Mutating an antibody against the PDZ domain of syntaxin-binding protein 4

The target was the PDZ domain of human syntaxin-binding protein 4: AFQMITIAKETGLGLKVLGGINRNEGPLVYIQEIIPGGDCYKDGRLKPGDQLVSVNKESMIGVSFEEAKSIITGAKLRLESAWEIAF

The starting binder was an antibody Fv: VH: QVQLQESGPGLVKPSQTLSLTCSFSGFPFDPILVEIGWIRQPSGKGLEWLAHILADDDKNYNPSLKSRLTISKDTSKNQVSLKITSVTAADTAVYFCAHLNDLIGVFEYWGQGTLVTVSS VL: DIQMTQSTSSLSASVGDRVTITCRASQSIGSELNWYQQKPGKAVKLLIYYASNLQSGVPSRFSGSGSGTDYTLTISSLQQEDFATYFCQQDRGYLYTFGQGTKLEIK

Predicted complex (target, then binder):
């Protein structure tokens, strides 16, 4: 089941992710590591191995790894005060 | 056709500031999203990461060199610059810029490198 | 600071040989280990990321393995174009360190 969470933007998302439709470890986009001191680590609800379904309403389903990177990077640049993550 | 090209002074005198520029082009996405790291290699030696700058202007520096390093970007020119203050002979190296993919922690595409020699 | 050690600085081999290059981290790095190839006068190329994933366009004779502190790069049947220097790099957190390199030379 998919869950939607909102995480305060403070120091950075703090995720390492793998996957995408163009990579051997795909087709899913998933969390490999949650970096200590990052926003997701402080929040605590995401875990390594979780699939990322969307970030700030941009879908991670059926995307290449480069597209996933672009979505996450774009979310960093927005002025919003929070990350919206479905997983 | 991702391209990265370093430019630098070639020769710098001790105690001066070394300034390097990385010009990039050819990414299949908005250039504002490009993230760049600097790595150097003294002659006959290994690679040493110096610094990187992310799309949101977040920066990280090699702790052993942090007090001497400044990284910055000029998004209007698609350039990233690195300055190293108070140089010595130990700063003689080939300097590379490379595209950082911080989601997996790799330097995916590298420039050819530019030699900087510190000599009186 | 995580130190990366490549115990062999130079290795001689012949075309067709199976070659293994090793890399050891000073602490566990959770498979966050990448491999690069460097040839003189050429841009450095990424080969392997996250210990065992082959970068697009890299020949399948290259493979990576390992976990914890000990990692290996293997070339299953060495080709003429594979003579180069190989570096490992850890990416745990935001600070990156490289091994000192292993130069693979023609025997």
């Amino acid at each position: 089941a998919f869950q939607m969470i909102t995480i305060a933007k403070e120091t950075g998302l703090g995720l390492k992710v793998l996957g995408g439709i163009n990579r051997n470890e795909g087709p899913l986009v998933y969390i490999q590591e949650i970096i200590p001191g990052g926003d997701c680590y402080k929040d605590g609800r995401l875990k390594p191995g979780d699939q990322l379904v969307s970030v700030n309403k941009e879908s991670m389903i059926g995307v290449s790894f480069e597209e996933a990177k672009s979505i996450i990077t774009g979310a960093k640049l927005r002025l919003e005060s929070a990350w919206e993550i479905a997983f | 056709q991702v391209q990265l090209q370093e430019s630098g002074p070639g020769l710098v005198k001790p105690s001066q500031t070394l300034s390097l520029t990385c010009s990039f082009s050819g990414f299949p996405f908005d250039p504002i999203l490009v993230e760049i790291g600097w790595i150097r290699q003294p002659s006959g030696k290994g690679l040493e990461w110096l610094a990187h700058i992310l799309a949101d202007d977040d920066k990280n520096y090699n702790p052993s060199l942090k007090s001497r390093l400044t990284i910055s970007k000029d998004t209007s020119k698609n350039q990233v610059s690195l300055k190293i203050t108070s140089v010595t002979a130990a700063d003689t190296a080939v300097y590379f810029c490379a595209h950082l993919n911080d989601l997996i922690g790799v330097f995916e595409y590298w420039g050819q490198g530019t030699l900087v020699t510190v000599s009186s | 600071d995580i130190q990366m050690t490549q115990s062999t600085s130079s290795l001689s081999a012949s075309v067709g040989d199976r070659v293994t290059i090793t890399c050891r981290a000073s602490q566990s790095i959770g498979s966050e280990l990448n491999w690069y190839q460097q040839k003189p006068g050429k841009a450095v190329k990424l080969l392997i990321y996250y210990a065992s994933n082959l970068q697009s366009g890299v020949p399948s004779r290259f493979s990576g393995s390992g976990s914890g502190t000990d990692y290996t790069l293997t070339i299953s049947s060495l080709q003429q174009e594979d003579f180069a220097t190989y570096f490992c790099q850890q990416d745990r957190g935001y600070l990156y360190t490289f091994g000192q390199g292993t130069k693979l030379e023609i025997k």

Every structure and binding outcome described here was computed, and none was measured. Binder residues carry H: for the heavy chain or L: for the light chain, target residues have no prefix, and numbering is sequential along each chain.

The site lay between a strand bearing K16, V17 and L18 and a helix bearing F65, K69, I72 and K76. In the starting model, H:L103 and H:I104 of CDR-H3 met its hydrophobic middle, while H:E35 and H:D102 formed salt bridges with K69 and K76. The light chain covered K16, L18, R23, E25, Q32 and I35. Each candidate was made from the running best, initially the starting design, and compared with it.

If H:L103F was made, the binder was predicted to bind worse. The leucine had packed against V17, F65, K69 and I72 while its backbone hydrogen-bonded to that of V17. The bulkier ring may have been awkward to accommodate in this background, but the candidate could not be placed reliably on the target. It was dropped.

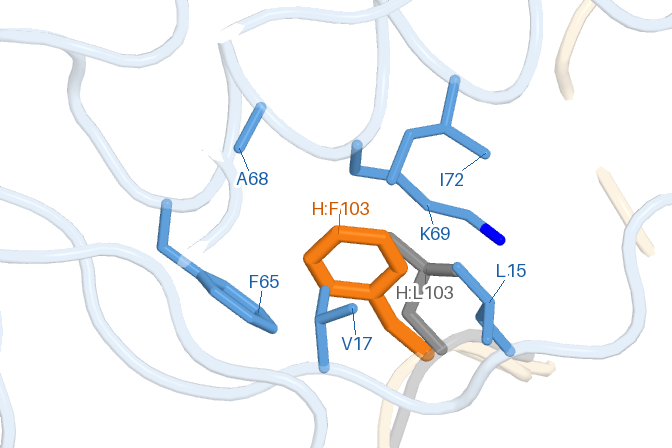
H:L103F is shown among V17, F65, K69 and I72, with the old side chain gray, the new one orange and target residues blue. Only one of the repeated predictions is pictured each time, with dashes for its possible hydrogen bonds; a bond that most other predictions lack is treated as absent in the text.

Following H:D56V/L:Y49W, predicted binding was far weaker. H:D56 in CDR-H2 had rested against K76, and the framework residue L:Y49 had touched L18 and hydrogen-bonded to E25. No dependable pose emerged. Losing an acid beside a lysine or losing the tyrosine hydroxyl could each have hurt, and neither mutation was kept.

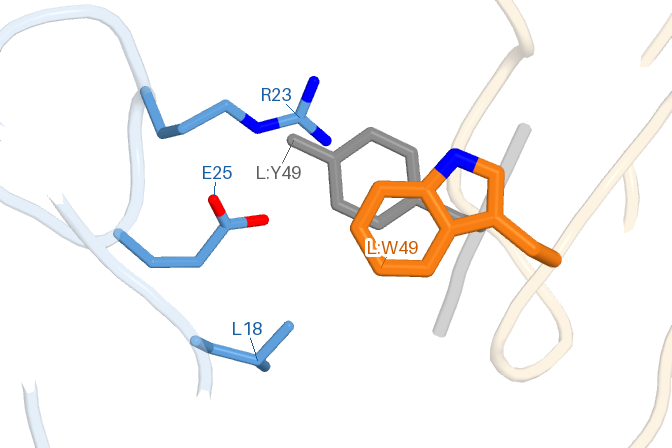
L:Y49W is shown with L18, R23 and E25.

The H:D58K/L:D91Q candidate's predicted affinity sank far below the running best. H:D58 in CDR-H2 had made no lasting contact, whereas L:D91 in CDR-L3 had held K16 through a salt bridge and a backbone hydrogen bond. Neutralizing that acid seemed the likelier cause, although the new pose was uncertain and the added lysine could also have mattered. Both were discarded.

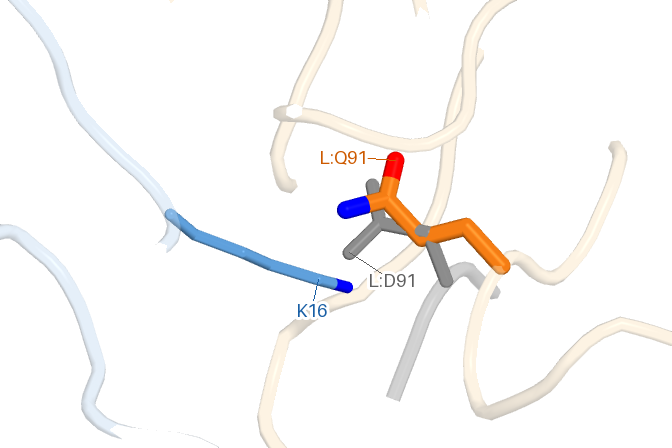
L:D91Q is shown beside K16.

Put simply, L:E32S/L:N53T left the modelled binder sticking about as tightly as before. L:E32 in CDR-L1 had paired with K16 but also lain near the like-charged E33, and serine exchanged both interactions for a hydrogen bond to E33. In CDR-L2, threonine hydrogen-bonded to E25, which the asparagine had only grazed. Elsewhere, H:E108 lost its salt bridge to R23. Gains and losses may have cancelled, and the running best stood.

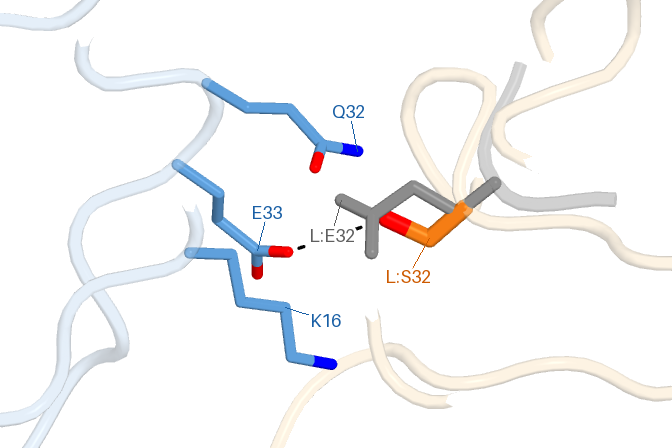
L:E32S is shown with K16, Q32 and E33.

If H:D56Y was introduced, the binder was expected to bind far worse, and it was set aside. The aspartate had lain against K76, but the tyrosine's contacts could not be trusted. This single mutation showed that the position mattered by itself. Together with the earlier valine, it suggested that a small acid suited the neighbourhood of K76 better than a more hydrophobic side chain.

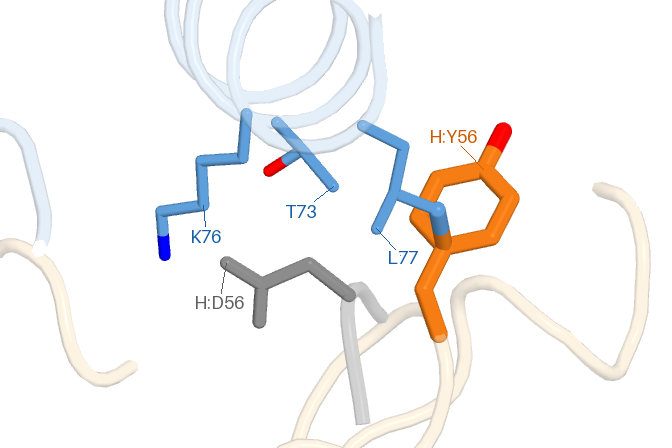
H:D56Y is shown with T73, K76 and L77.

Following L:Y50F, computed binding was about as strong as before. Without its hydroxyl, this CDR-L2 residue still touched Q32 but lost the hydrogen bond to it and the packing on L18, while L:N53 settled against E25. That hydrogen bond therefore appeared dispensable. The mutation was not adopted.

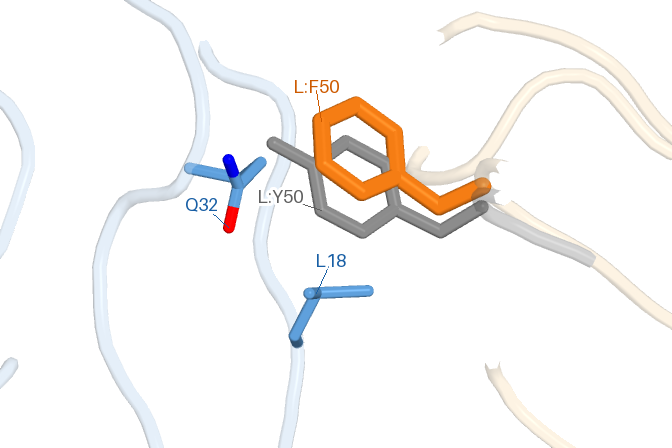
L:Y50F is shown with L18 and Q32.

The L:G93D candidate's modelled affinity fell below the running best. This CDR-L3 glycine had hydrogen-bonded to K16 through its backbone, and the mutant gave no reliable pose. An acid near a lysine might look attractive, but glycine permits backbone shapes that other residues resist, so aspartate may have distorted the loop. Glycine stayed.

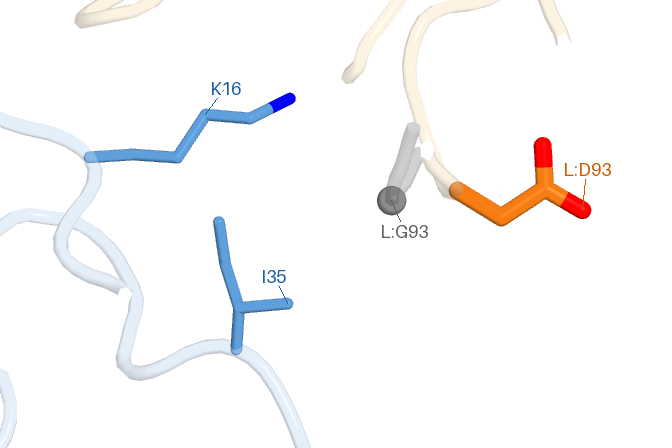
L:G93D is shown with K16 and I35.

In short, H:L103F/L:Y50I was predicted to leave the binder's grip about unchanged. This time phenylalanine packed against the leucine's former partners, though without the backbone bond to V17. Isoleucine kept contact with L18 and Q32 but lost the hydrogen bond, and K76 gained a salt bridge with H:D56 while losing one with H:E35. The ring could evidently fit, but the contacts did not explain why the pair fared better than H:L103F alone. Neither mutation was retained.

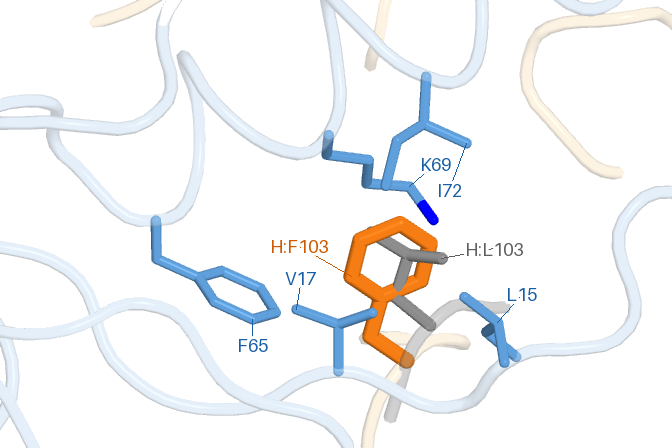
H:L103F is shown with L15, V17, F65, K69 and I72.

If L:Y94M was made, the binder was predicted to bind about equally well. The CDR-L3 tyrosine had leaned on I35, whereas methionine found no steady partner. Salt bridges around K76 shifted, and L:N53 gained a hydrogen bond to E25. The I35 contact seemed to be minor or replaceable, and the starting design remained the running best.

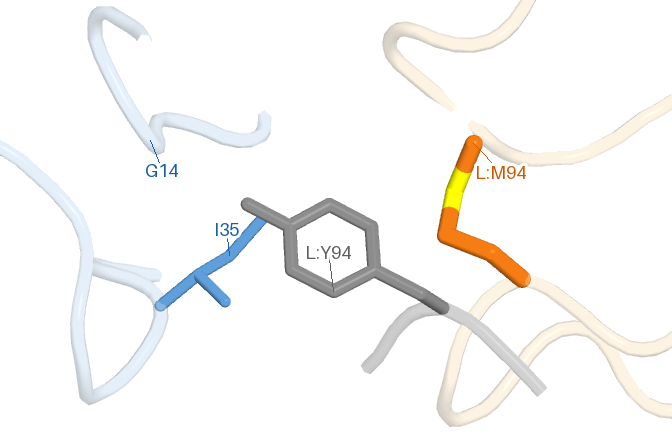
L:Y94M is shown with G14 and I35.

Following H:L103V/L:R92Q, modelled binding was weaker, and the pair was rejected. L:R92 in CDR-L3 had only brushed K16 and E33, so suspicion fell on the shorter valine, which might not have filled the space between V17 and the helix. With paired mutations and an unsettled pose, this remained an inference.

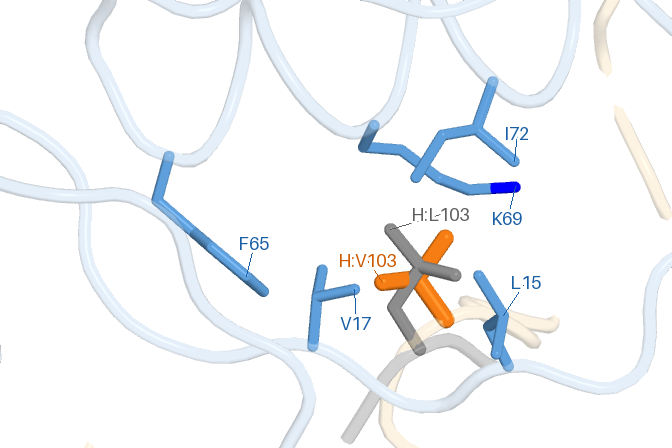
H:L103V is shown among V17, F65, K69 and I72.

The H:I104L/L:Y50H candidate's predicted affinity rose above the running best. H:L104 kept the isoleucine's contact with F65 but left L18. Histidine, smaller than tyrosine yet still aromatic and polar, preserved the packing on L18 and Q32 and the hydrogen bond to Q32. Nearby, L:E32 gained a hydrogen bond to Q32 and lost its K16 salt bridge. These contacts offered no clear reason for the gain, and neither mutation could be credited alone. Both were carried forward.

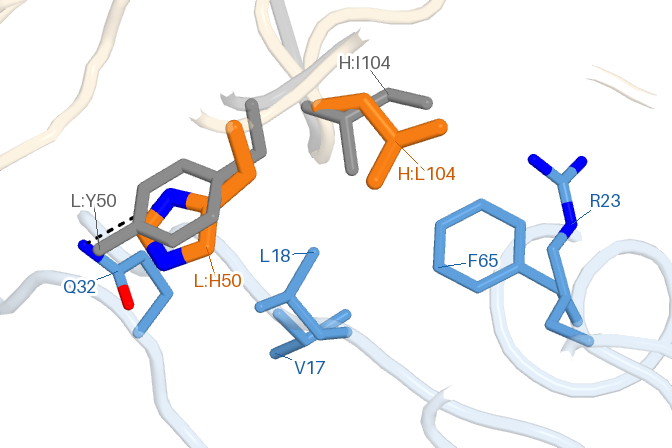
H:I104L/L:Y50H is shown with V17, L18, R23, Q32 and F65.

Put simply, L:R92Y made little difference to how tightly the binder was expected to stick. In the new running best, the arginine had formed a salt bridge with E33. Tyrosine packed on E33 instead, while H:N101 gained contact with F65 and L:G93 lost its bond to K16. The positive charge appeared unnecessary, but the mutation was not kept.

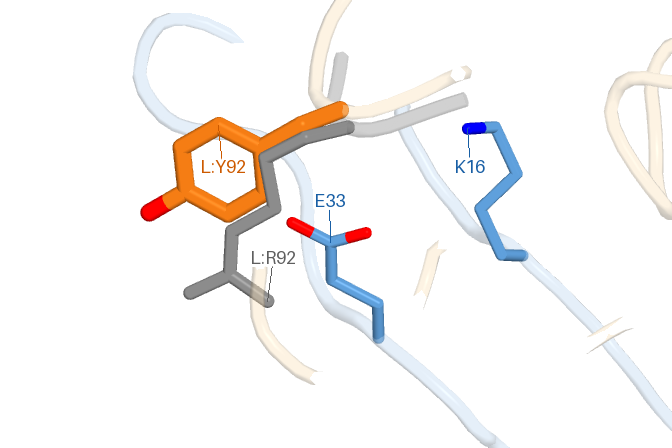
L:R92Y is shown with K16 and E33.

If H:I32E/H:L54E was added, the binder was predicted to bind better. Neither hydrophobic residue had made steady contact with the target. Now H:E32 in CDR-H1 packed against L77, and H:E54 in CDR-H2 formed a salt bridge with K76. The bridges from H:E35 to K76 and from L:E32 to K16 also returned, although H:E108 lost R23. More negative charge around K76 plausibly helped, but the mutations were not tested separately. This candidate became the running best.

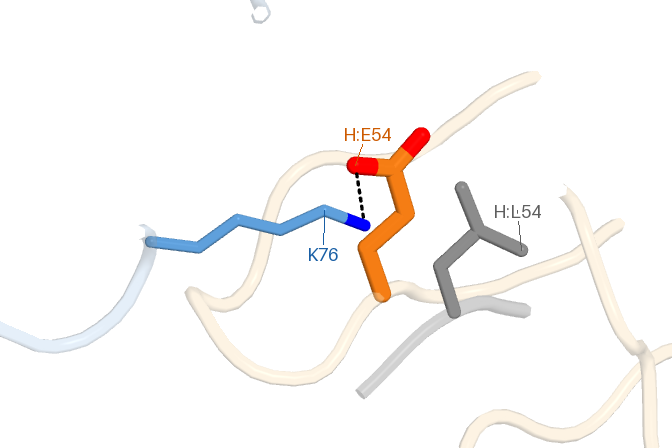
H:L54E is shown beside K76.

Following H:F29L/L:H50Y, computed binding was weaker. H:F29 in CDR-H1 had scarcely reached the helix, and leucine did little more. The restored tyrosine hydrogen-bonded to Q32 but lacked the histidine's packing on L18. L:Y49 also lost L18, and H:D102 lost its bridge to K76. This was consistent with histidine fitting better, though H:F29L could have shared the blame. The pair was dropped.

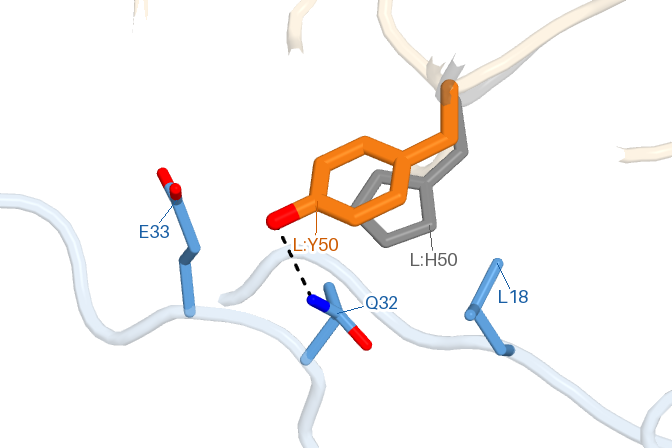
L:H50Y is shown with L18, Q32 and E33.

The H:V106T candidate's predicted affinity edged slightly above the running best. Neither valine nor the similarly shaped but polar threonine made steady target contact from this CDR-H3 position, and the only new contact was L:E32 packing on E33. Any effect was presumably indirect, since the contacts did not explain it. The mutation was carried forward.

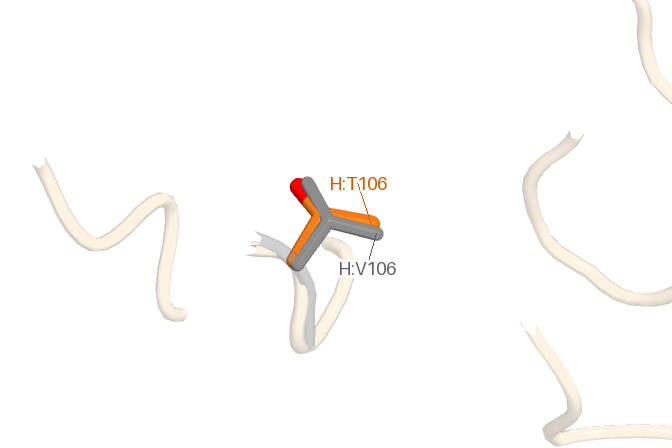
H:V106T is shown with no target residue near enough to draw.

Put simply, H:L100W/L:Q55D made the modelled binder stick far less tightly. H:L100 in CDR-H3 had only grazed K69, as had L:Q55 in CDR-L2 with R23, and neither replacement held a target contact. Despite some new contacts along the helix, K69 lost its salt bridge with H:E35 and its packing with H:N101. The large tryptophan may have displaced its neighbours, though the added acid could not be excluded as a cause. Both were discarded.

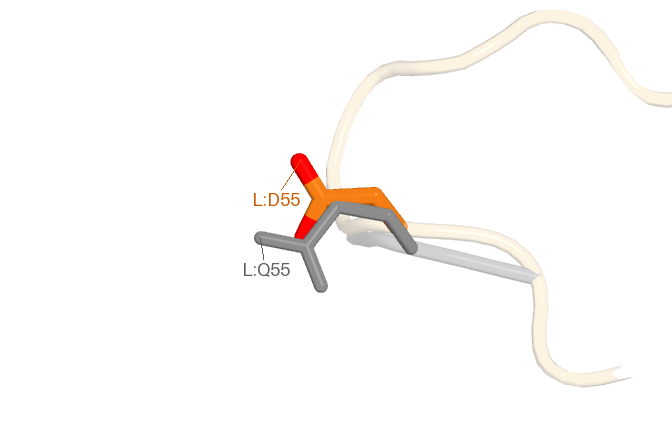
L:Q55D is shown with the old binder laid onto the new pose and no target residue near enough to draw.

The best design overall carried H:I32E/H:L54E/H:I104L/H:V106T/L:Y50H and was predicted to bind far better than the start: VH: QVQLQESGPGLVKPSQTLSLTCSFSGFPFDPELVEIGWIRQPSGKGLEWLAHIEADDDKNYNPSLKSRLTISKDTSKNQVSLKITSVTAADTAVYFCAHLNDLLGTFEYWGQGTLVTVSS VL: DIQMTQSTSSLSASVGDRVTITCRASQSIGSELNWYQQKPGKAVKLLIYHASNLQSGVPSRFSGSGSGTDYTLTISSLQQEDFATYFCQQDRGYLYTFGQGTKLEIK

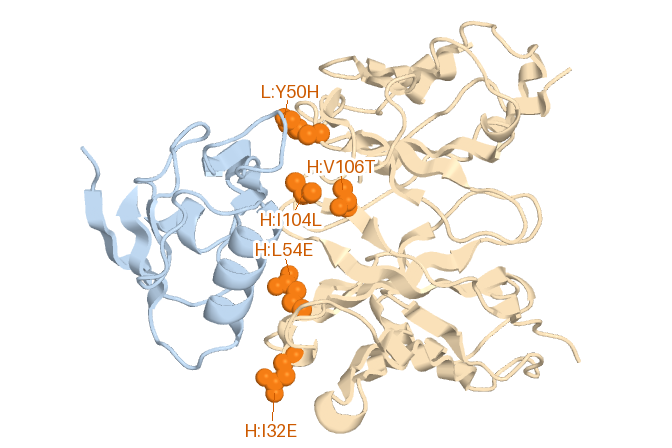
The whole final complex is shown with the target pale blue, the binder pale orange and the side chains that differ from the start as orange spheres.

Against this target, the predictions favored a hydrophobic centre flanked by acids. At the centre, H:L103 packed among V17, F65, K69 and I72 and bonded to the V17 backbone, with H:L104 against F65. Along the helix, H:E35 and H:D102 paired with K69 and K76, H:E54 and H:D56 further surrounded K76, and H:E32 and H:L33 reached L77. On the other side, the favored design had L:D91 and L:E32 paired with K16, glycine kept at L:93, and the polar rings of L:Y49 and L:H50 over L18.

The predictions tolerated some variety at L:50, L:92 and L:94. They argued against hydrophobic replacements for H:D56 and against aspartate at L:93, and resizing H:L103 never brought a gain. Less certainly, because the mutations came in pairs, they also disfavored neutralizing L:D91 and placing tryptophan at L:49 or H:100.